# An antibody Fv against the PNKP phosphatase domain

## The starting design and its footprint

We began with an antibody Fv resting across helices and neighboring loops of its target, a polynucleotide kinase (PNKP) phosphatase domain-containing protein from Enterobacterales.

The target: MQKAIIFDLDGTLANIESRRAYLTNNPKDWEGFFQGIIHDKPNQPVITLYKIIANDKDHKMIIVSGRPDKYKNESIAWLKKHGISYDFLYMRKHGDRRADYLIKREILNGIIAEGIEVTLTIDDRNSVVQMWREHGITCLQCADGDF

The starting design: VH: DVQLQESGPSLVKPSQTLSLTCSVTGDIDIDHAWSWIRKFPGNRLEYMGFVNKEGETDYNPSLKSRISITRDTSKNQYYLDLNSVTTEDTATYYCANLQGAYWGQGTLVTVSA VL: DIVLTQSPATLSVTPGNSVSLSCRASQSVYKNLHWYQQKSHESPRLLIKYTDELDSGIPSRFSGSGSGTDFTLSINSVETEDFGMYFCQQLKKFARTFGGGTKLEIK

Computed backbone of the complex, before any changes:
Amino acid sequence: MQKAIIFDLDGTLANIESRRAYLTNNPKDWEGFFQGIIHDKPNQPVITLYKIIANDKDHKMIIVSGRPDKYKNESIAWLKKHGISYDFLYMRKHGDRRADYLIKREILNGIIAEGIEVTLTIDDRNSVVQMWREHGITCLQCADGDF
Amino acid sequence: DVQLQESGPSLVKPSQTLSLTCSVTGDIDIDHAWSWIRKFPGNRLEYMGFVNKEGETDYNPSLKSRISITRDTSKNQYYLDLNSVTTEDTATYYCANLQGAYWGQGTLVTVSA
Amino acid sequence: DIVLTQSPATLSVTPGNSVSLSCRASQSVYKNLHWYQQKSHESPRLLIKYTDELDSGIPSRFSGSGSGTDFTLSINSVETEDFGMYFCQQLKKFARTFGGGTKLEIK
């Protein structure tokens, strides 16, 4: 059976601290938040782990992101800039406003429906970490995720 | 909208190979893995195995080396071969997607001399 | 294999009343449990995915709960079209075993 490992993007591979200010506005500036993607600093310890795993070639590398797919090109450019290759990239459909864990649960269900075994996930957000673990998947929580 | 249809013989003799075809039509959001499930007299369901889009399979250990599930991507068809059948293999056979959202109507196969 | 034990084997109910059906797993399946309905001469119909996620087009009177080893399908205000067989299936460990079923019948 084909095996895979899932990495989250925001707060996992990418440091989003420079963009958090857009979310302190009232109303929140979501457009500014997502337009700042290209300027994100890499989360180097997580990227190091990613590259070690990818180099082994034992697992498909899947990136799953709550970013709207409207920003797919910016996300791909950022990944290329930091030398991060992947087998699959799944994103939130533009206009889908559901909570992040619901989006990623739907994506997980689609991956499983293709007959792929997800053996490990890396993520930071508490609600999403809980969702992975509720499916019996080991999740490494890489940062504080109360948000 | 996805539709599945099982086809094949309704009667198979003991020691022969049971061969069934699942034909899939309609529009699918993703490439599914496709399963075979059977229902015995007495309402017991048994998951038999699946084949994914790359042709990789996983089988119920109880069926061991008797089972083969294959696919023909050009025809959107999926096949079940069950070797060396006995009367205990009499069941209604269903094809379904791996997650169980789409099922065929089922085909009864009787194994009898 | 993970054994799923459904109880009761048969449940008689008057339409309009509510019922709960039990599925118990021999070891933890976390939330990896589906519920199906099968009426006479029909194929199984997926009702509930992953313990508590209602499948598309399924009436809201159906709901699921539980985790680990103990799971419940609830039907609020049973309707006449709800009578039939109900099966649970675990998806945590291959070969994705099914429970023995509960027959829901009119009282």

Numbering runs sequentially along each chain. Antibody residues are called heavy or light, and all others belong to the target. Every structure and outcome here came from computational prediction, with nothing measured at the bench.

Heavy Ala33 made a backbone hydrogen bond with Ala113, heavy Lys53 formed a salt bridge with Glu114, and other CDR-H2 residues covered Met1, Gln2 and Gly115. CDR-L1 followed the stretch from Glu134 to Gly136, while CDR-L2 faced Arg105, Asn109 and His135. Each variant was built on the best design so far, the baseline, and compared with it.

## CDR-L2 and the CDR1 loops

The first variant changed light Tyr50 to Gly, and it was expected to hurt badly. The tyrosine ring had lain against Asn109 and His135; without it, the antibody could not be placed reliably. Glycine probably left a gap between those residues and may also have loosened CDR-L2.

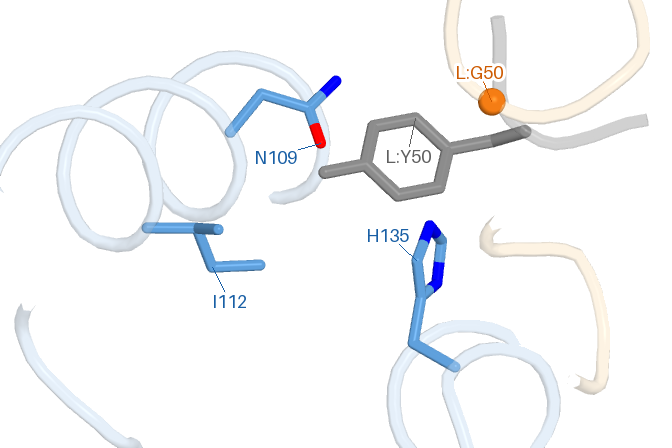
Light Tyr50 to Gly, with the old side chain gray, the new residue orange, and target Asn109, Ile112 and His135 blue. Throughout, dashed lines are the polar contacts of just the one model drawn; the discussion ignores those that don't recur across predictions.

Next came heavy Ala33 to Arg, light Tyr30 to Lys and light Glu53 to Ser. Together they were expected to hurt. The original residues had met Ala113 and Glu114, His135 and Gly136, and Arg105, respectively. Arginine may have crowded the close approach to Ala113, but with an uncertain pose and three mutations, the cause stayed open.

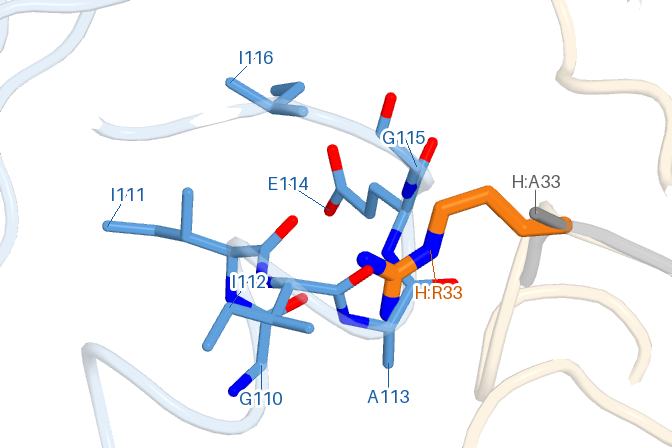
Heavy Ala33 to Arg, laid onto the earlier pose beside target residues Gly110 through Ile116.

Changing light Glu53 to Gln alone was expected to help, and it became the baseline. A salt bridge with Arg105 gave way to simple packing against that arginine. Charged groups pay a price for shedding water, so a neutral amide of similar shape may have suited this spot better.

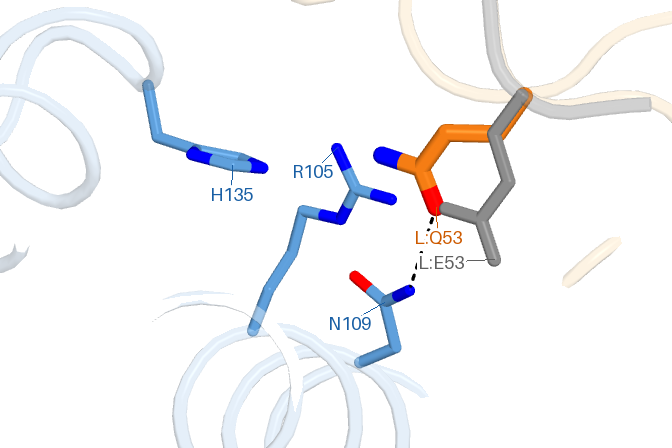
Light Glu53 to Gln, with target Arg105, Asn109 and His135.

## The CDR3 loops and their neighbors

Light Leu91 to Ile, in CDR-L3, was also expected to help and was kept. Neither side chain held a consistent target contact. Elsewhere, light Tyr50 gained packing against Ile112 and heavy Glu56 against Gln2, while heavy Gln99 lost Ala113. Branching nearer the backbone may have adjusted how the surrounding loops sat.

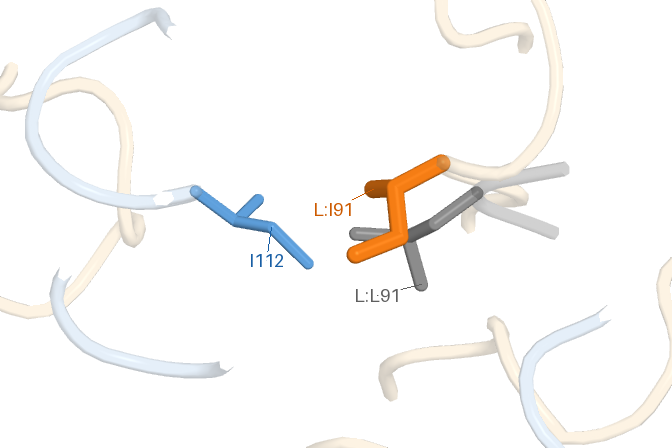
Light Leu91 to Ile, shown with target Ile112.

A CDR-H2 variant paired heavy Glu56 to Ser with heavy Asp58 to Phe, and the expectation was that it would hurt. Serine only grazed Gln2, and phenylalanine did not keep the aspartate's contact with Met1. Light Phe94 picked up Glu117, but heavy Phe50 lost Met1, heavy Asp31 lost Glu114, and light Lys92 lost its hydrogen bond to Gly136. That spread suggested a shift across the interface.

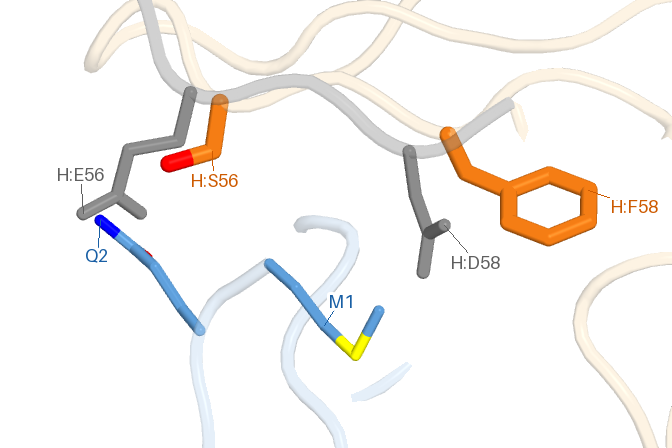
Heavy Glu56 to Ser and heavy Asp58 to Phe, with target Met1 and Gln2.

Heavy Leu98 to Ile, in CDR-H3, was expected to hurt severely. The leucine had only brushed Ile112, Ala113 and Gly115, yet its isomer gave no dependable pose. Such faint contacts did not explain the loss; perhaps the loop could not accommodate a branch so near its backbone.

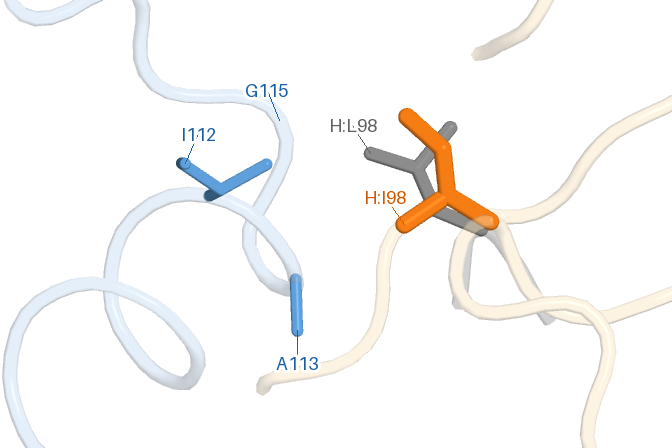
Heavy Leu98 to Ile, near target Ile112, Ala113 and Gly115.

## CDR-L1 and the flanking contacts

Another variant combined heavy Leu98 to Met, light Tyr30 to Arg, light Asn32 to Asp and light Phe94 to Met. It was expected to hurt a great deal. Light Asn32 had hydrogen-bonded to the His135 backbone, and aspartate lacks its donor group. The ring against His135 and Gly136 also disappeared. Either could have mattered, as could the other mutations, but the complex was too uncertain to interpret.

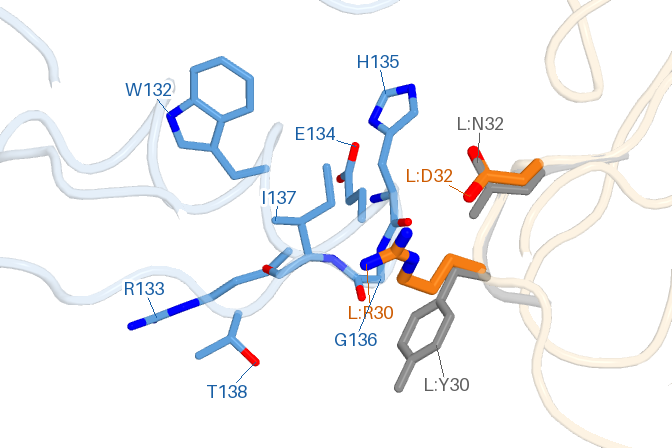
Light Tyr30 to Arg and light Asn32 to Asp, overlaid on the earlier pose beside target Trp132 through Thr138.

Heavy Asn52 to Asp, heavy Asp58 to Asn and light Tyr30 to Trp were together expected to hurt greatly. No trustworthy arrangement emerged. Heavy Asn52 had skimmed Glu114, so an acid there might have been repelled, and tryptophan might have been too bulky beside His135 and Gly136. Neither idea was tested separately.

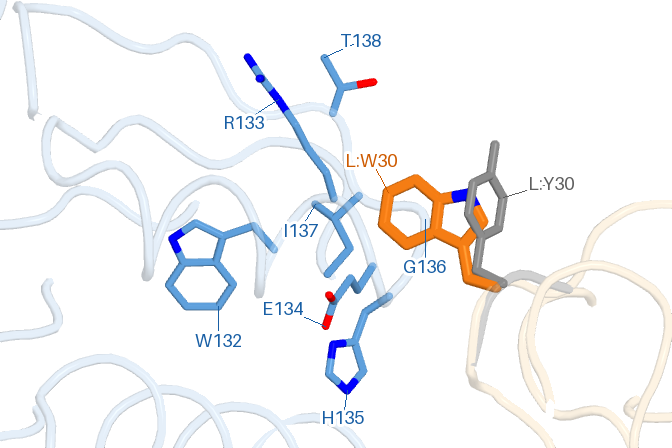
Light Tyr30 to Trp, placed on the earlier pose with target Trp132 through Thr138.

Light Lys31 to Thr was expected to make little difference, and the baseline stayed. Threonine kept both the packing and the backbone-to-backbone hydrogen bond with Glu134, and added another bond to that residue's backbone. The extra bond brought no evident predicted gain.

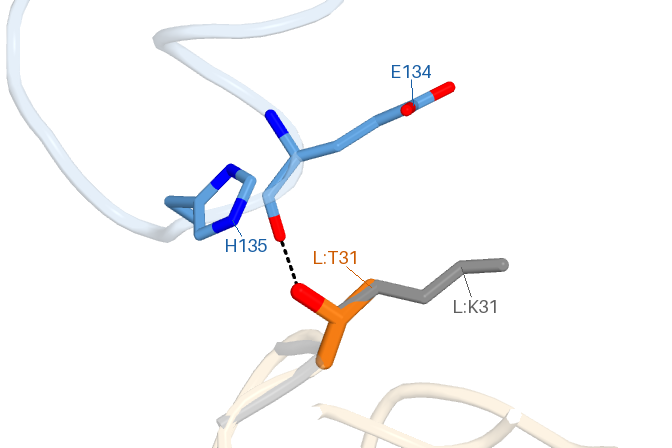
Light Lys31 to Thr, beside target Glu134 and His135.

## Around target Met1 and Gly136

Then came heavy Phe50 to Leu, light Tyr30 to Phe and light Phe94 to Lys. This set was expected to help and was carried forward. Light Phe30 still covered His135 and Gly136, so that contact did not need the hydroxyl. However, heavy Leu50 scarcely reached Met1 and Gly115, light Lys94 lost a faint touch on Met1, and light Lys92 stopped packing against Gly136. The contacts left the gain unexplained.

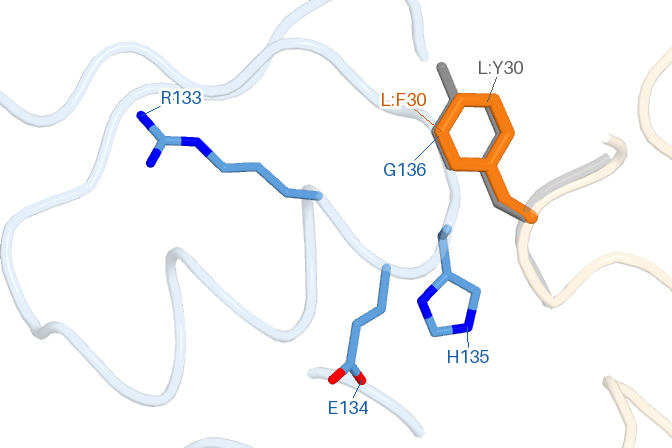
Light Tyr30 to Phe, with target Arg133 through Gly136.

The following variant changed heavy Asp31 to Gly and heavy Leu50 to Phe. Expected to help, it became the baseline. The aspartate had pressed its negative charge close to Glu114, whereas glycine hardly met that residue. The restored ring again lay against Met1 and Gly115. Less repulsion and fuller packing were both plausible contributors, though their shares could not be separated.

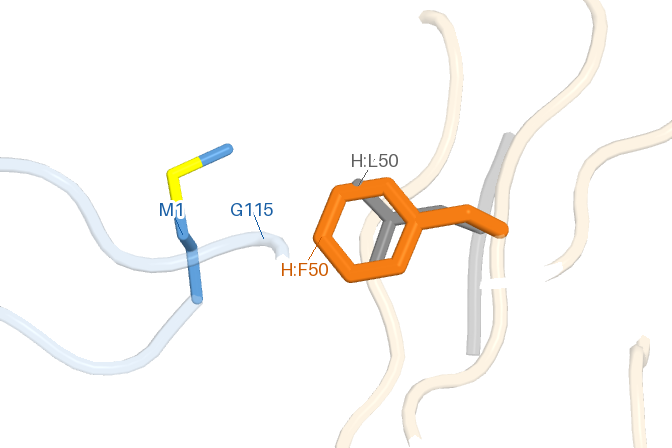
Heavy Leu50 to Phe, beside target Met1 and Gly115.

Four mutations then arrived together: light Phe30 to Tyr, light Lys31 to Leu, light Lys94 to Tyr and light Ala95 to Pro. The combination was expected to help, and all four were kept. Light Tyr30 and light Leu31 preserved the contacts along Glu134 to Gly136. Light Tyr94 now rested against Met1, and light Lys92 regained its packing with Gly136. Light Pro95 made no lasting target contact, but might have steadied CDR-L3.

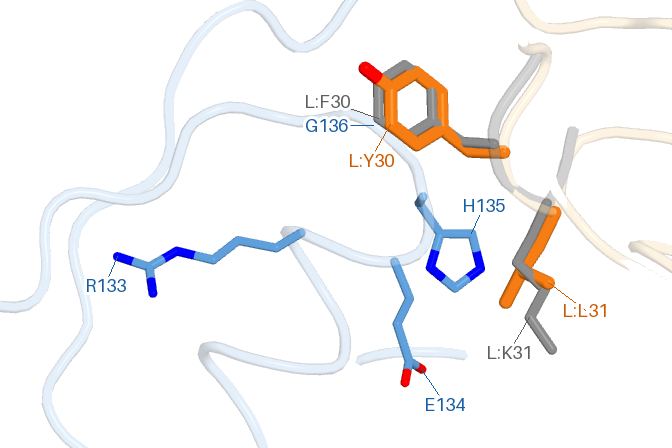
Light Phe30 to Tyr and light Lys31 to Leu, with target Arg133 through Gly136.

## Across the target helices and amino terminus

Heavy Gly31 to Ser, heavy Leu98 to Val, light Gln53 to His and light Lys92 to Ser made up a variant expected to hurt sharply. In the baseline, light Gln53 touched Arg105 and hydrogen-bonded to Asn109, while light Lys92 bonded to the Gly136 backbone. The new contacts could not be read with confidence. Valine branches near the backbone as isoleucine does, echoing the earlier result at heavy 98 without isolating the cause.

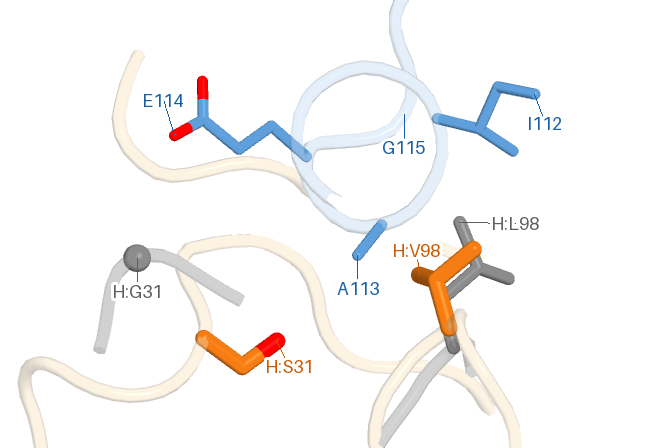
Heavy Leu98 to Val and heavy Gly31 to Ser, with target Ile112 through Gly115.

With heavy Glu56 to Asp, light Tyr30 to Arg and light Tyr50 to Phe, the next variant was expected to hurt badly. The shorter acid hardly reached Gln2. Arginine bonded to the Arg133 backbone and stayed against Gly136 but gave up His135, and light Lys92 lost its packing with Gly136. Light Phe50 retained the contacts with Asn109, Ile112 and His135, so the visible losses lay elsewhere, although its missing hydroxyl could still have mattered.

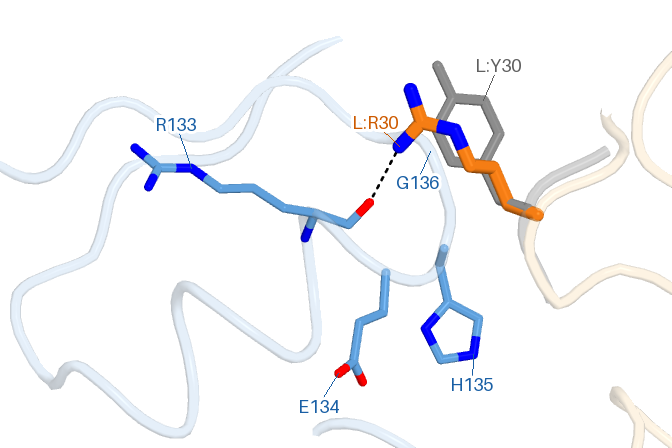
Light Tyr30 to Arg, alongside target Arg133 through Gly136.

Pairing heavy Phe50 to Trp with light Leu31 to Asn was expected to hurt. Both kept their contacts and added one, tryptophan with Met1 and asparagine with His135, so lost contacts offered no explanation. The larger ring may have fitted awkwardly, or the amide may have been costly to bury.

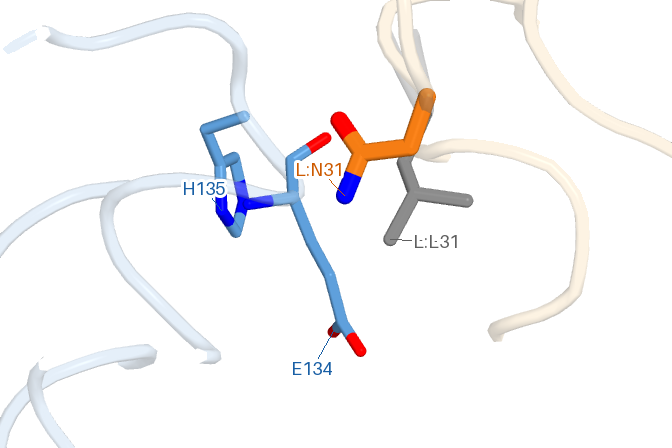
Light Leu31 to Asn, next to target Glu134 and His135.

Heavy Gly31 to Asn, heavy Glu56 to Val and light Asp55 to Glu were together expected to leave things about level, and were not kept. Asparagine packed against Glu114 and heavy Gln99 regained Ala113, while valine only grazed Gln2. Neither acid at light 55 consistently met the target. Small gains and losses may have cancelled.

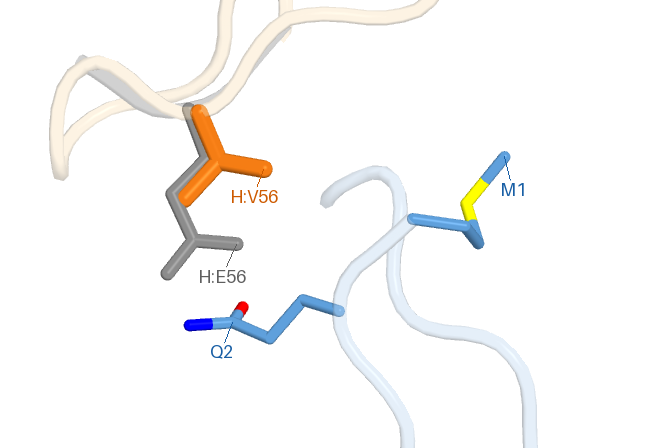
Heavy Glu56 to Val, with target Met1 and Gln2.

## The whole interface

The best design overall: VH: DVQLQESGPSLVKPSQTLSLTCSVTGDIDIGHAWSWIRKFPGNRLEYMGFVNKEGETDYNPSLKSRISITRDTSKNQYYLDLNSVTTEDTATYYCANLQGAYWGQGTLVTVSA VL: DIVLTQSPATLSVTPGNSVSLSCRASQSVYLNLHWYQQKSHESPRLLIKYTDQLDSGIPSRFSGSGSGTDFTLSINSVETEDFGMYFCQQIKKYPRTFGGGTKLEIK

It carried heavy Asp31 to Gly, light Lys31 to Leu, light Glu53 to Gln, light Leu91 to Ile, light Phe94 to Tyr and light Ala95 to Pro. Its interface was confidently modelled, and together these mutations were expected to help greatly relative to the start. Only those at light 53 and light 91 had been tested alone.

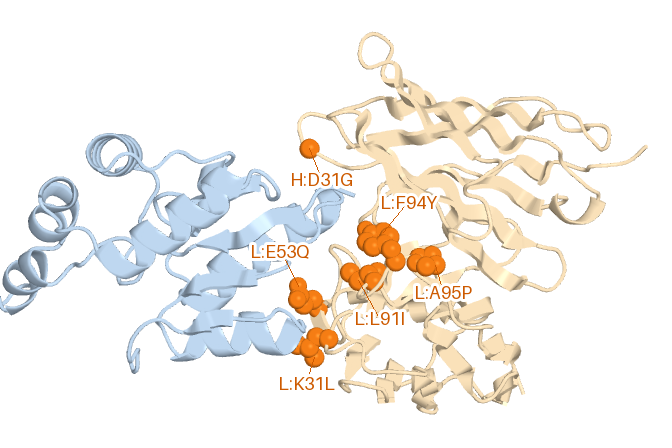
The final complex, with the target pale blue, the antibody pale orange and side chains that differ from the start as orange spheres.

So what did this target want? The predictions favored hydrogen bonds to its backbone: heavy Ala33 with Ala113, light 31 with Glu134, light Asn32 with His135 and light Lys92 with Gly136. Around these they favored rings, with light Tyr50 over Asn109, Ile112 and His135, tyrosine or phenylalanine at light 30, and, on evidence from combined mutations, heavy Phe50 at Gly115 and light Tyr94 at Met1. Near Glu114, the favored design kept heavy Lys53 and had no acid at heavy 31; near Arg105, glutamine at light 53 was preferred to a salt bridge.

The predictions argued against stripping the ring from light 50, and every combination placing lysine, arginine or tryptophan at light 30 fared worse. They also favored isoleucine at light 91 and leucine at heavy 98, where side-chain shape appeared to matter despite little direct contact with the target.